The target is bacterial ribose-5-phosphate isomerase B.

Target sequence: MHISLVIGADHRGYELKEFLKKQTQFSLITVSWIDVGAPTSERSDYPVFAVAAVHEMQQQQAHGGVLLCGTAVGMAITANRFAGIYAAVVWKPEIARLAKEDDNANMIALPADYLTQAQTFECVREWLSAQFKEGRYKKRIELIDAIK

Starting binder sequence: MSDDKKEFLEFVEEIHKVAGKLSQFSKEKIKELYDKFMKLYEKAEKSLNDEDIQQYRKVHAWFMALAIIKQ

A model of the two together, with the target as the first chain:
């Protein structure tokens, strides 16, 4: 199966973003990455890259997104300001799986200060391999979508 | 390389050097940079290869994000 993912990071997530871009095969899923920056490891303001990533998803250029900063928290806060985005802070593979299964996360935010390359790869793999449970979980997402 | 392509790519390189600081620029400066970016792109467009177009898309996405943030 082939999908397109947008990826963005600030300076703290830059190296892990570059590492992930070299990974195109996650289990049975082939990923084409759309990199929205940052373009270097120099200090930068993460909201620009979070909003750029959301824009690519809204333009239907990507099926989902991966965001990286020091703690992931600011990336998730920014992305979740936009309707149709369900961004989850994910710090281990089990949480990545559950974020998709329970909450249908279409973006994950990874805390670059706390993850190795291997852990980061595993988080993305588990998120991509998981399926949304639907049922009562879908009803909860509908409540979220009703918030104006 | 055509003069138009060279001028466009040089401007893209300059924007990359300040990419981390773009959010610190005034709304007026961002509009000035965006207008120049689009003028140079329009002049160079037919001479750009696929890799150049991907650089255009990235920088364009930054300007769209800045328009949303600075509105």
């Amino acid at each position: 199966m082939h999908i397109s993912l947008v990826i963005g990071a600030d300076h703290r997530g830059y190296e892990l973003k570059e590492f992930l871009k070299k990974q195109t095969q996650f289990s049975l899923i082939t990923v084409s990455w759309i990199d929205v920056g940052a373009p270097t490891s120099e200090r930068s303001d993460y909201p620009v890259f979070a909003v750029a990533a959301v824009h690519e998803m809204q333009q239907q250029q990507a099926h989902g997104g991966v965001l990286l900063c020091g703690t992931a928290v600011g990336m998730a806060i920014t992305a979740n300001r936009f309707a149709g985005i369900y961004a989850a802070v994910v710090w281990k593979p089990e949480i990545a799986r559950l974020a998709k299964e329970d909450d249908n996360a279409n973006m994950i935010a990874l805390p670059a200060d706390y993850l190795t390359q291997a852990q980061t790869f595993e988080c993305v793999r588990e998120w991509l391999s998981a399926q949304f449970k639907e049922g009562r979980y879908k009803k909860r997402i509908e409540l979220i979508d009703a918030i104006k | 390389m055509s003069d138009d392509k060279k001028e466009f790519l040089e401007f893209v390189e300059e924007i990359h050097k300040v990419a981390g600081k773009l959010s610190q620029f005034s709304k007026e400066k961002i509009k000035e940079l965006y207008d120049k970016f689009m003028k140079l792109y329009e002049k160079a467009e037919k001479s750009l290869n696929d890799e150049d177009i991907q650089q255009y898309r990235k920088v364009h996405a930054w300007f769209m994000a800045l328009a949303i943030i600075k509105q």

All structures and binding outcomes here were computed, not measured.

The first step, G20T/I68E/I69Y, likely disfavored complex formation by a wide margin. In the starting binder, loop residue G20 grazed the target's R43, S44 and D45. On the binder's third helix, I68 lay against target V51 and F82, and I69 against target P47, V48 and V51. The mutant could not be placed reliably on the target, so its contacts were unknown. An acid and a bulky ring may have suited that nonpolar patch poorly, but no single mutation could be blamed.

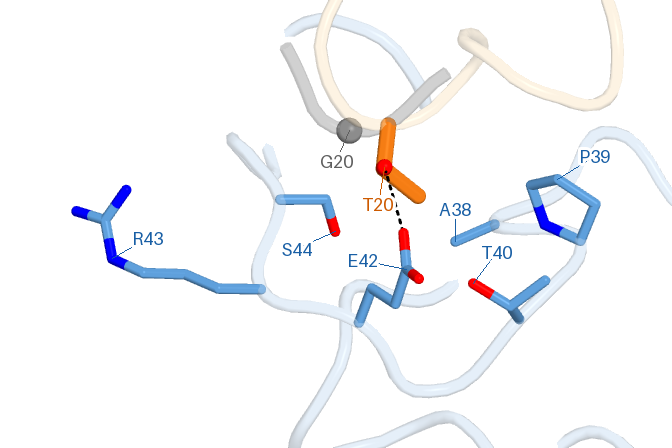
Binder mutation G20T near target P39, R43 and S44, with the old residue in gray, the new in orange and the target in blue. Only one of the repeated predictions is pictured each time, with dashes for its possible hydrogen bonds; the text counts only contacts that most of the models share.

The binder with H16F/K21D/K58M was a stronger predicted hit than the starting design and became the incumbent. On the third helix, K58 had touched only target V36, whereas M58 stretched along D35, V36, G37 and P39. A flexible, uncharged chain plausibly lay more easily on this shallow surface. On the first helix, F16 kept the histidine's contact with target P39, offering the proline a less polar ring. Loop position 21 had no lasting contact before or after, and binder S23 stopped packing against target D45.

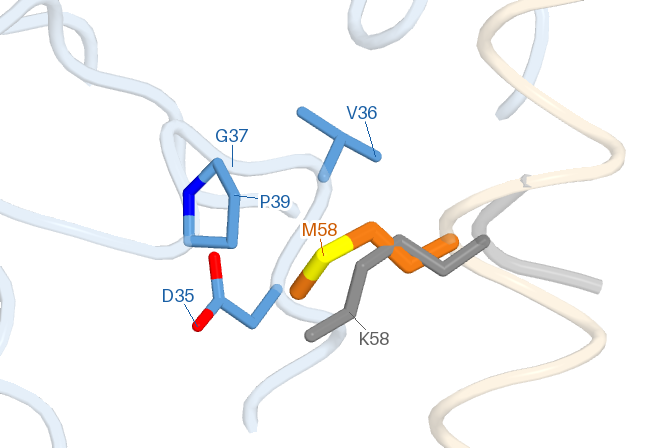
Binder mutation K58M beside target D35, V36, G37 and P39.

The next mutant, A19I/L22V/H60Y, was classified as affinity-enhancing in the prediction and took over as incumbent. In the binder's loop, A19 had reached only target P39, while the larger I19 also met V48 and F49. V22 found target V48, where leucine had made no steady contact. Position 60 stayed off the interface. Binder G20 gained a backbone-to-backbone hydrogen bond with target D45 as S23 lost its bond to that residue. Better nonpolar coverage may have outweighed the drawback that binder D21 now sat near the like-charged D45.

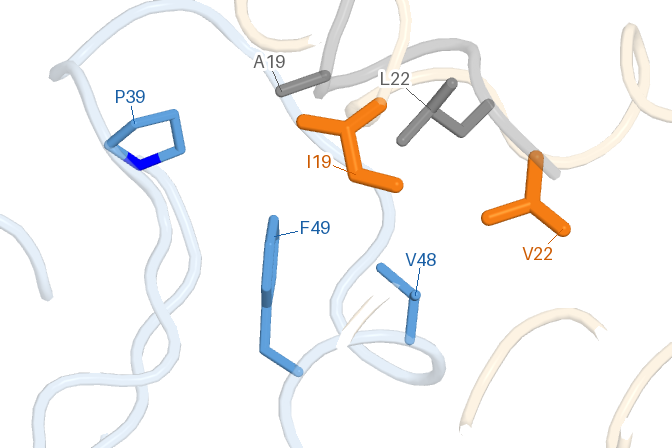
Binder mutations A19I and L22V with target P39, V48 and F49.

With D21R/R57H/I69F, predicted affinity was lowered sharply relative to the incumbent. R21 removed the charge repulsion with target D45 but found no steady partner. H57, on the third helix, gave up the arginine's contact with target I34, and binder V22 left target V48. F69 added target P47 to the isoleucine's V48 and V51, so touching more of the target was no guarantee of improvement. The rigid ring may have displaced the neighboring loop.

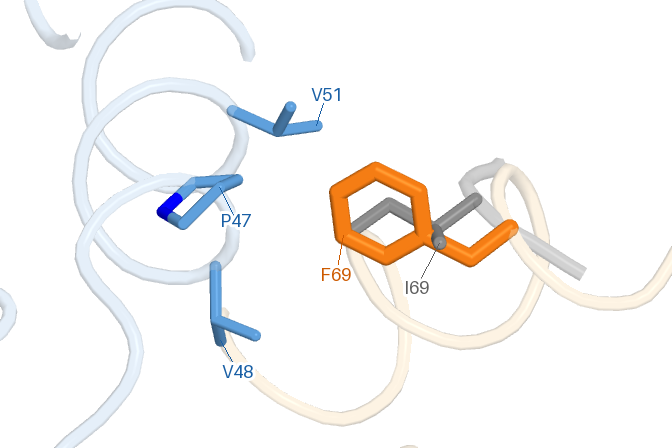
Binder mutation I69F against target P47, V48 and V51.

The binder with R57E/A65S/I68V was predicted to underperform the incumbent badly, and no trustworthy arrangement of the complex emerged. Binder A65 had nestled among target V48, V51 and A52, where a serine hydroxyl would probably lose water without finding a good partner. The other mutations reversed the charge next to target I34 and shortened the side chain facing target V51 and F82. Any of these could have contributed.

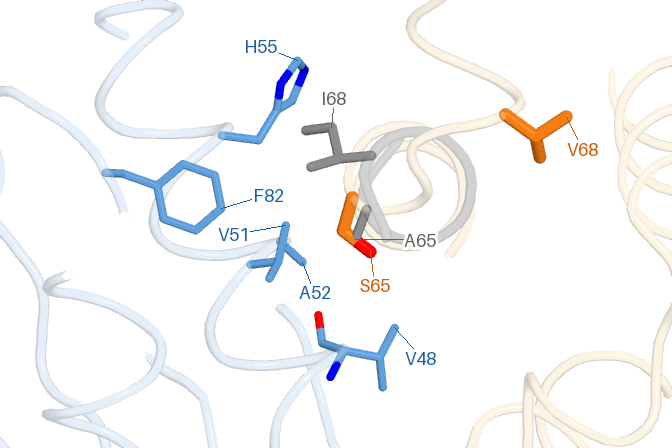
Binder mutations A65S and I68V, overlaid on the earlier design's pose, near target V48, V51, A52, H55 and F82.

When G20N/M58Y was tried, binding dropped, per the model. N20 traded the glycine's backbone bond with target D45 for a hydrogen bond to the backbone of R43 and packing on S44. Y58 retained the methionine's target contacts, reached P39 and hydrogen-bonded to D35. Binder Q54 also bonded to the backbone of target D35, and binder A61 met target V36. These seemingly richer contacts did not account for the decline.

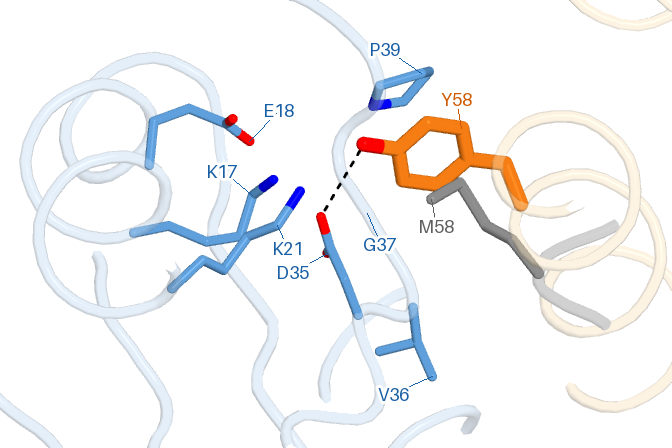
Binder mutation M58Y with target D35, V36, G37 and P39.

A61L/W62E/I69V likely worked strongly against complex formation. W62, on the third helix, had done two jobs, hydrogen-bonding to the backbone of target V36 and packing against P39 and F49. E62 kept only F49, putting a charge beside an aromatic ring. V69 merely brushed the patch that isoleucine had covered. L61 reached target E56, but binder M64 lost target H55, and binder V22 shifted from target V48 to D45. The thinner nonpolar packing offered a plausible explanation.

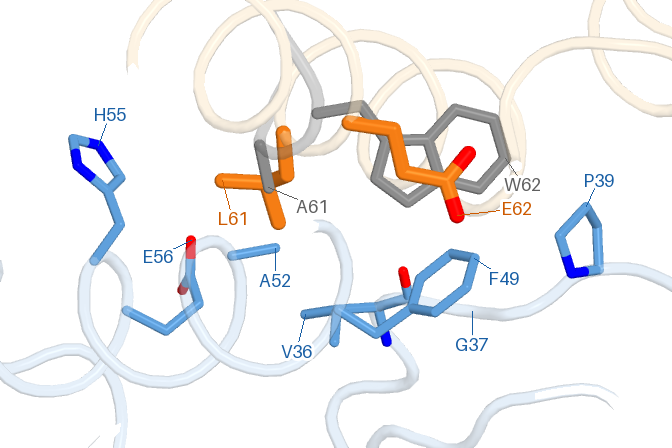
Binder mutations W62E and A61L near target V36, P39, F49 and E56.

The binder with I19L/G20Q/A61R was a comparable predicted hit to the incumbent, which stayed in place. L19 held on to target V48 and F49, let go of P39 and took over the backbone bond with D45, while Q20 bonded to the backbone of target R43. R61 formed a salt bridge with target E56, which alanine had only skimmed. Binder F16 gained target S44, and binder V22 again moved from target V48 to D45. Gains and losses may have canceled, and exposed salt bridges often add little because water competes for both charges.

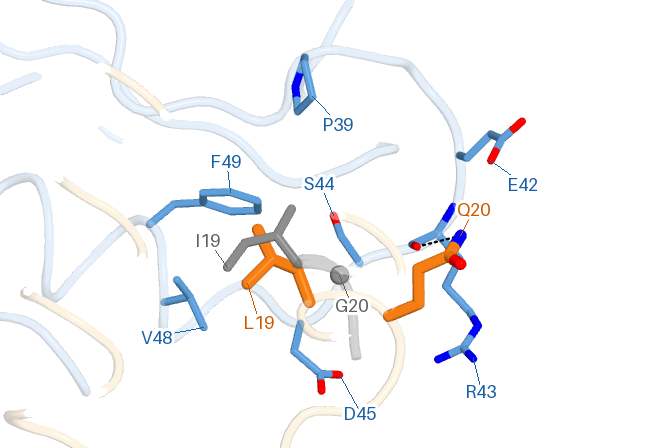
Binder mutations I19L and G20Q among target P39, R43, D45, V48 and F49.

The prediction classed G20N/M58F/I68A as strongly affinity-reducing and gave no dependable placement for the binder. G20N paired with a ring at position 58 had already fared poorly. This time the ring lacked the hydroxyl available to bond with target D35, and A68 was probably too short to cover target V51 and F82 as isoleucine had. Either difference might have deepened the loss.

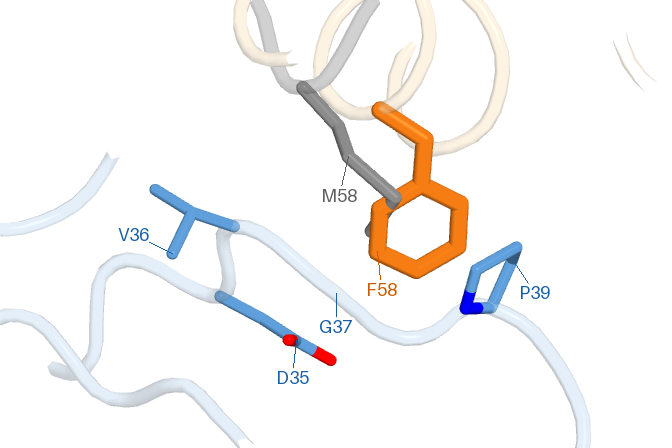
Binder mutation M58F beside target D35, V36, G37 and P39.

For W62V/I68V/I69T, modelled affinity fell far below the incumbent's. V62 lost the tryptophan's hydrogen bond and only grazed the target, and T69 barely reached target V51. V68 still packed on target V51 and F82. The binder's loop lost the bond from G20 to target D45 and the contact of V22 with target V48, although S23 regained its bond to D45. Short, branched side chains at 62 and 69 apparently left too much space unfilled.

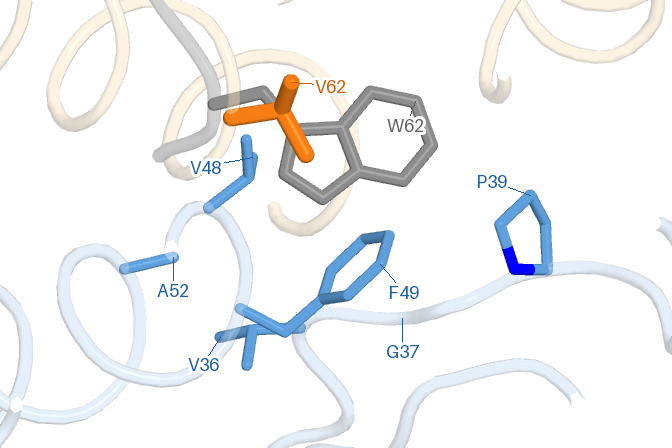
Binder mutation W62V facing target V36, P39, V48, F49 and A52.

The binder with V22L/R57L/M58I was expected to fall well short of the incumbent. L22 kept target V48 and added packing and a backbone hydrogen bond with D45. However, L57 lost target I34 and only brushed E56, and I58 scarcely touched target D35 and V36. Isoleucine is nonpolar like methionine, but it is shorter and branches near the backbone, which suggested that shape mattered at position 58.

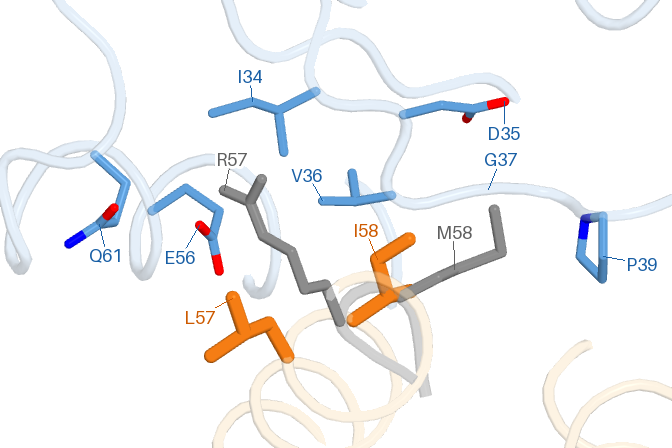
Binder mutations M58I and R57L near target I34, D35, V36 and E56.

Trying I19A/M58R/V59I produced a steep drop in modelled binding. Returning to A19 gave up the packing on target P39 and F49 and left only a faint touch on V48. R58 packed on target D35 and bonded to its backbone, but abandoned V36 and G37 and formed no salt bridge. Position 59 stayed clear of the target. Two sources of nonpolar contact had gone together, which probably explained the loss.

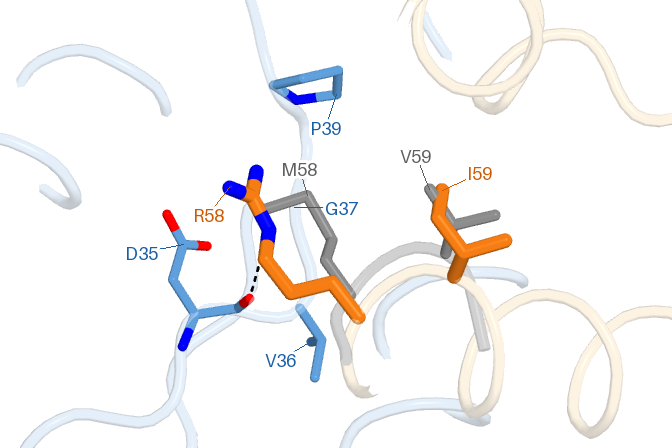
Binder mutations M58R and V59I with target D35, V36, G37 and P39.

W62T/I69V likely hindered complex formation severely. T62 retained target F49 but lost P39 and the bond to the V36 backbone. V69 hardly touched target V51, and binder V22 slid from target V48 to D45. This step echoed earlier ones that shrank both positions, and again their separate costs could not be told apart.

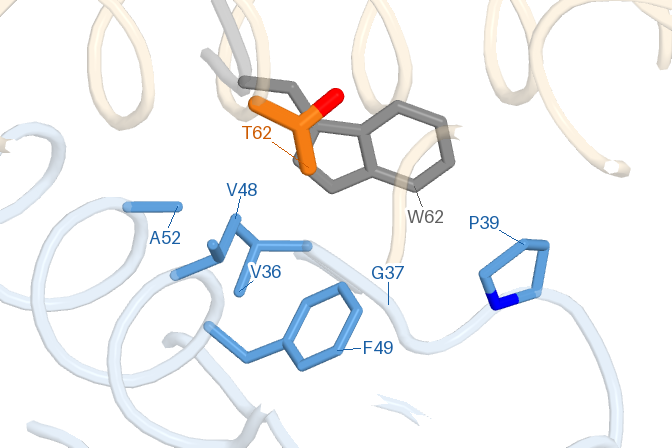
Binder mutation W62T near target V36, P39 and F49.

The binder with D21Y/W62N/M64Q was a weaker predicted hit than the incumbent. N62 preserved the hydrogen bond to the backbone of target V36 and the contact with F49, but lost P39. Q64 packed on target H55 as methionine had, and Y21 relieved the repulsion with target D45 while barely meeting it. The decline was milder than with other replacements of W62, perhaps because the bond survived, or because binder I69 was intact.

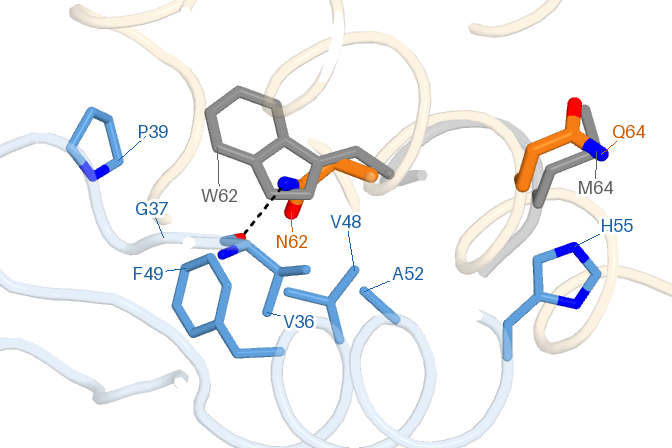
Binder mutations W62N and M64Q with target V36, P39, F49 and H55.

Q54K/I68K was classified as affinity-enhancing by the model and became the incumbent. Position 54, on the third helix, had no steady target contact in either form, and K68 packed on target V51 and F82 just as isoleucine had. The contacts therefore did not explain the gain. Lysine can lay its hydrocarbon stem on a nonpolar surface while keeping its charge in water, and added positive charge might have suited the target's nearby acids.

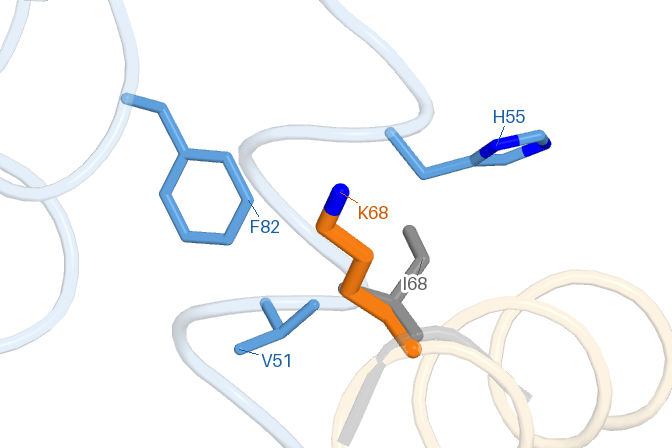
Binder mutation I68K beside target V51, H55 and F82.

With L66F/K68L, predicted affinity was greatly lowered relative to the new incumbent. L68 kept target V51 but lost F82. On the same helix, F66 packed on target V48 as leucine had, while binder V22 lost both V48 and the backbone bond it had been making to target D45. The ring may have crowded the loop, and a more hydrophobic residue at 68 did not make up for it.

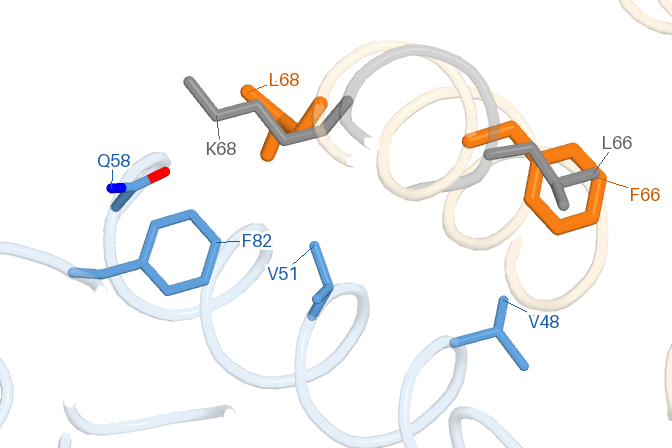
Binder mutations K68L and L66F near target V48, V51 and F82.

The binder with F16Y/L66M was predicted to underperform the incumbent. Y16 still met target P39 and M66 still met target V48, but their neighbors shifted. Binder W62 lost its bond to target V36 and its packing on P39, and binder I19 lost target F49. New contacts from binder M58 to target P39 and from W62 to target V48 apparently did not compensate. Even conservative mutations seemed able to unseat the tryptophan.

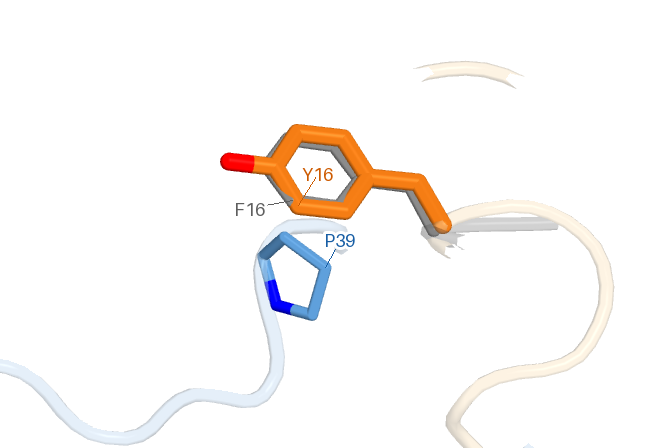
Binder mutation F16Y against target P39.

The best design overall carried H16F/A19I/K21D/L22V/Q54K/K58M/H60Y/I68K. It was predicted to bind far better than the starting design, with a confidently modelled interface.

Final binder sequence: MSDDKKEFLEFVEEIFKVIGDVSQFSKEKIKELYDKFMKLYEKAEKSLNDEDIKQYRMVYAWFMALAKIKQ

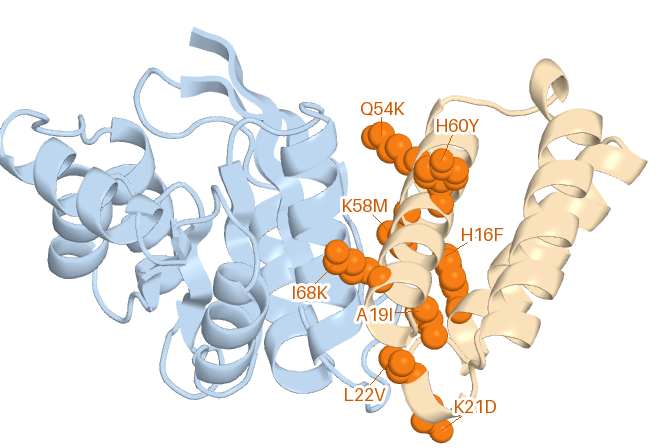
The final complex, with the target in pale blue, the binder in pale orange and side chains that differ from the start as orange spheres.

On this target, the predictions favored close nonpolar packing supported by hydrogen bonds to the backbone. Around target P39 and F49, they favored binder F16, a sizable aliphatic residue at 19, and W62, which both packed there and bonded to target V36. Flexible, uncharged M58 suited the target's D35 to G37 stretch. Over target V48, V51 and A52, the preferred binder residues were small A65 and aliphatic V22, L66 and I69. Binder K68 spanned target V51 and F82, M64 covered target H55, and G20 and V22 made backbone bonds to target D45.

The designs predicted to be weaker argued against shrinking 62 or 69, placing rings at 58, 66 or 69, introducing acids or hydroxyls into the nonpolar patch, or replacing R57. Extra side-chain hydrogen bonds and a salt bridge brought no net predicted gain. Because every step combined mutations, these preferences remained inferences rather than effects of single residues.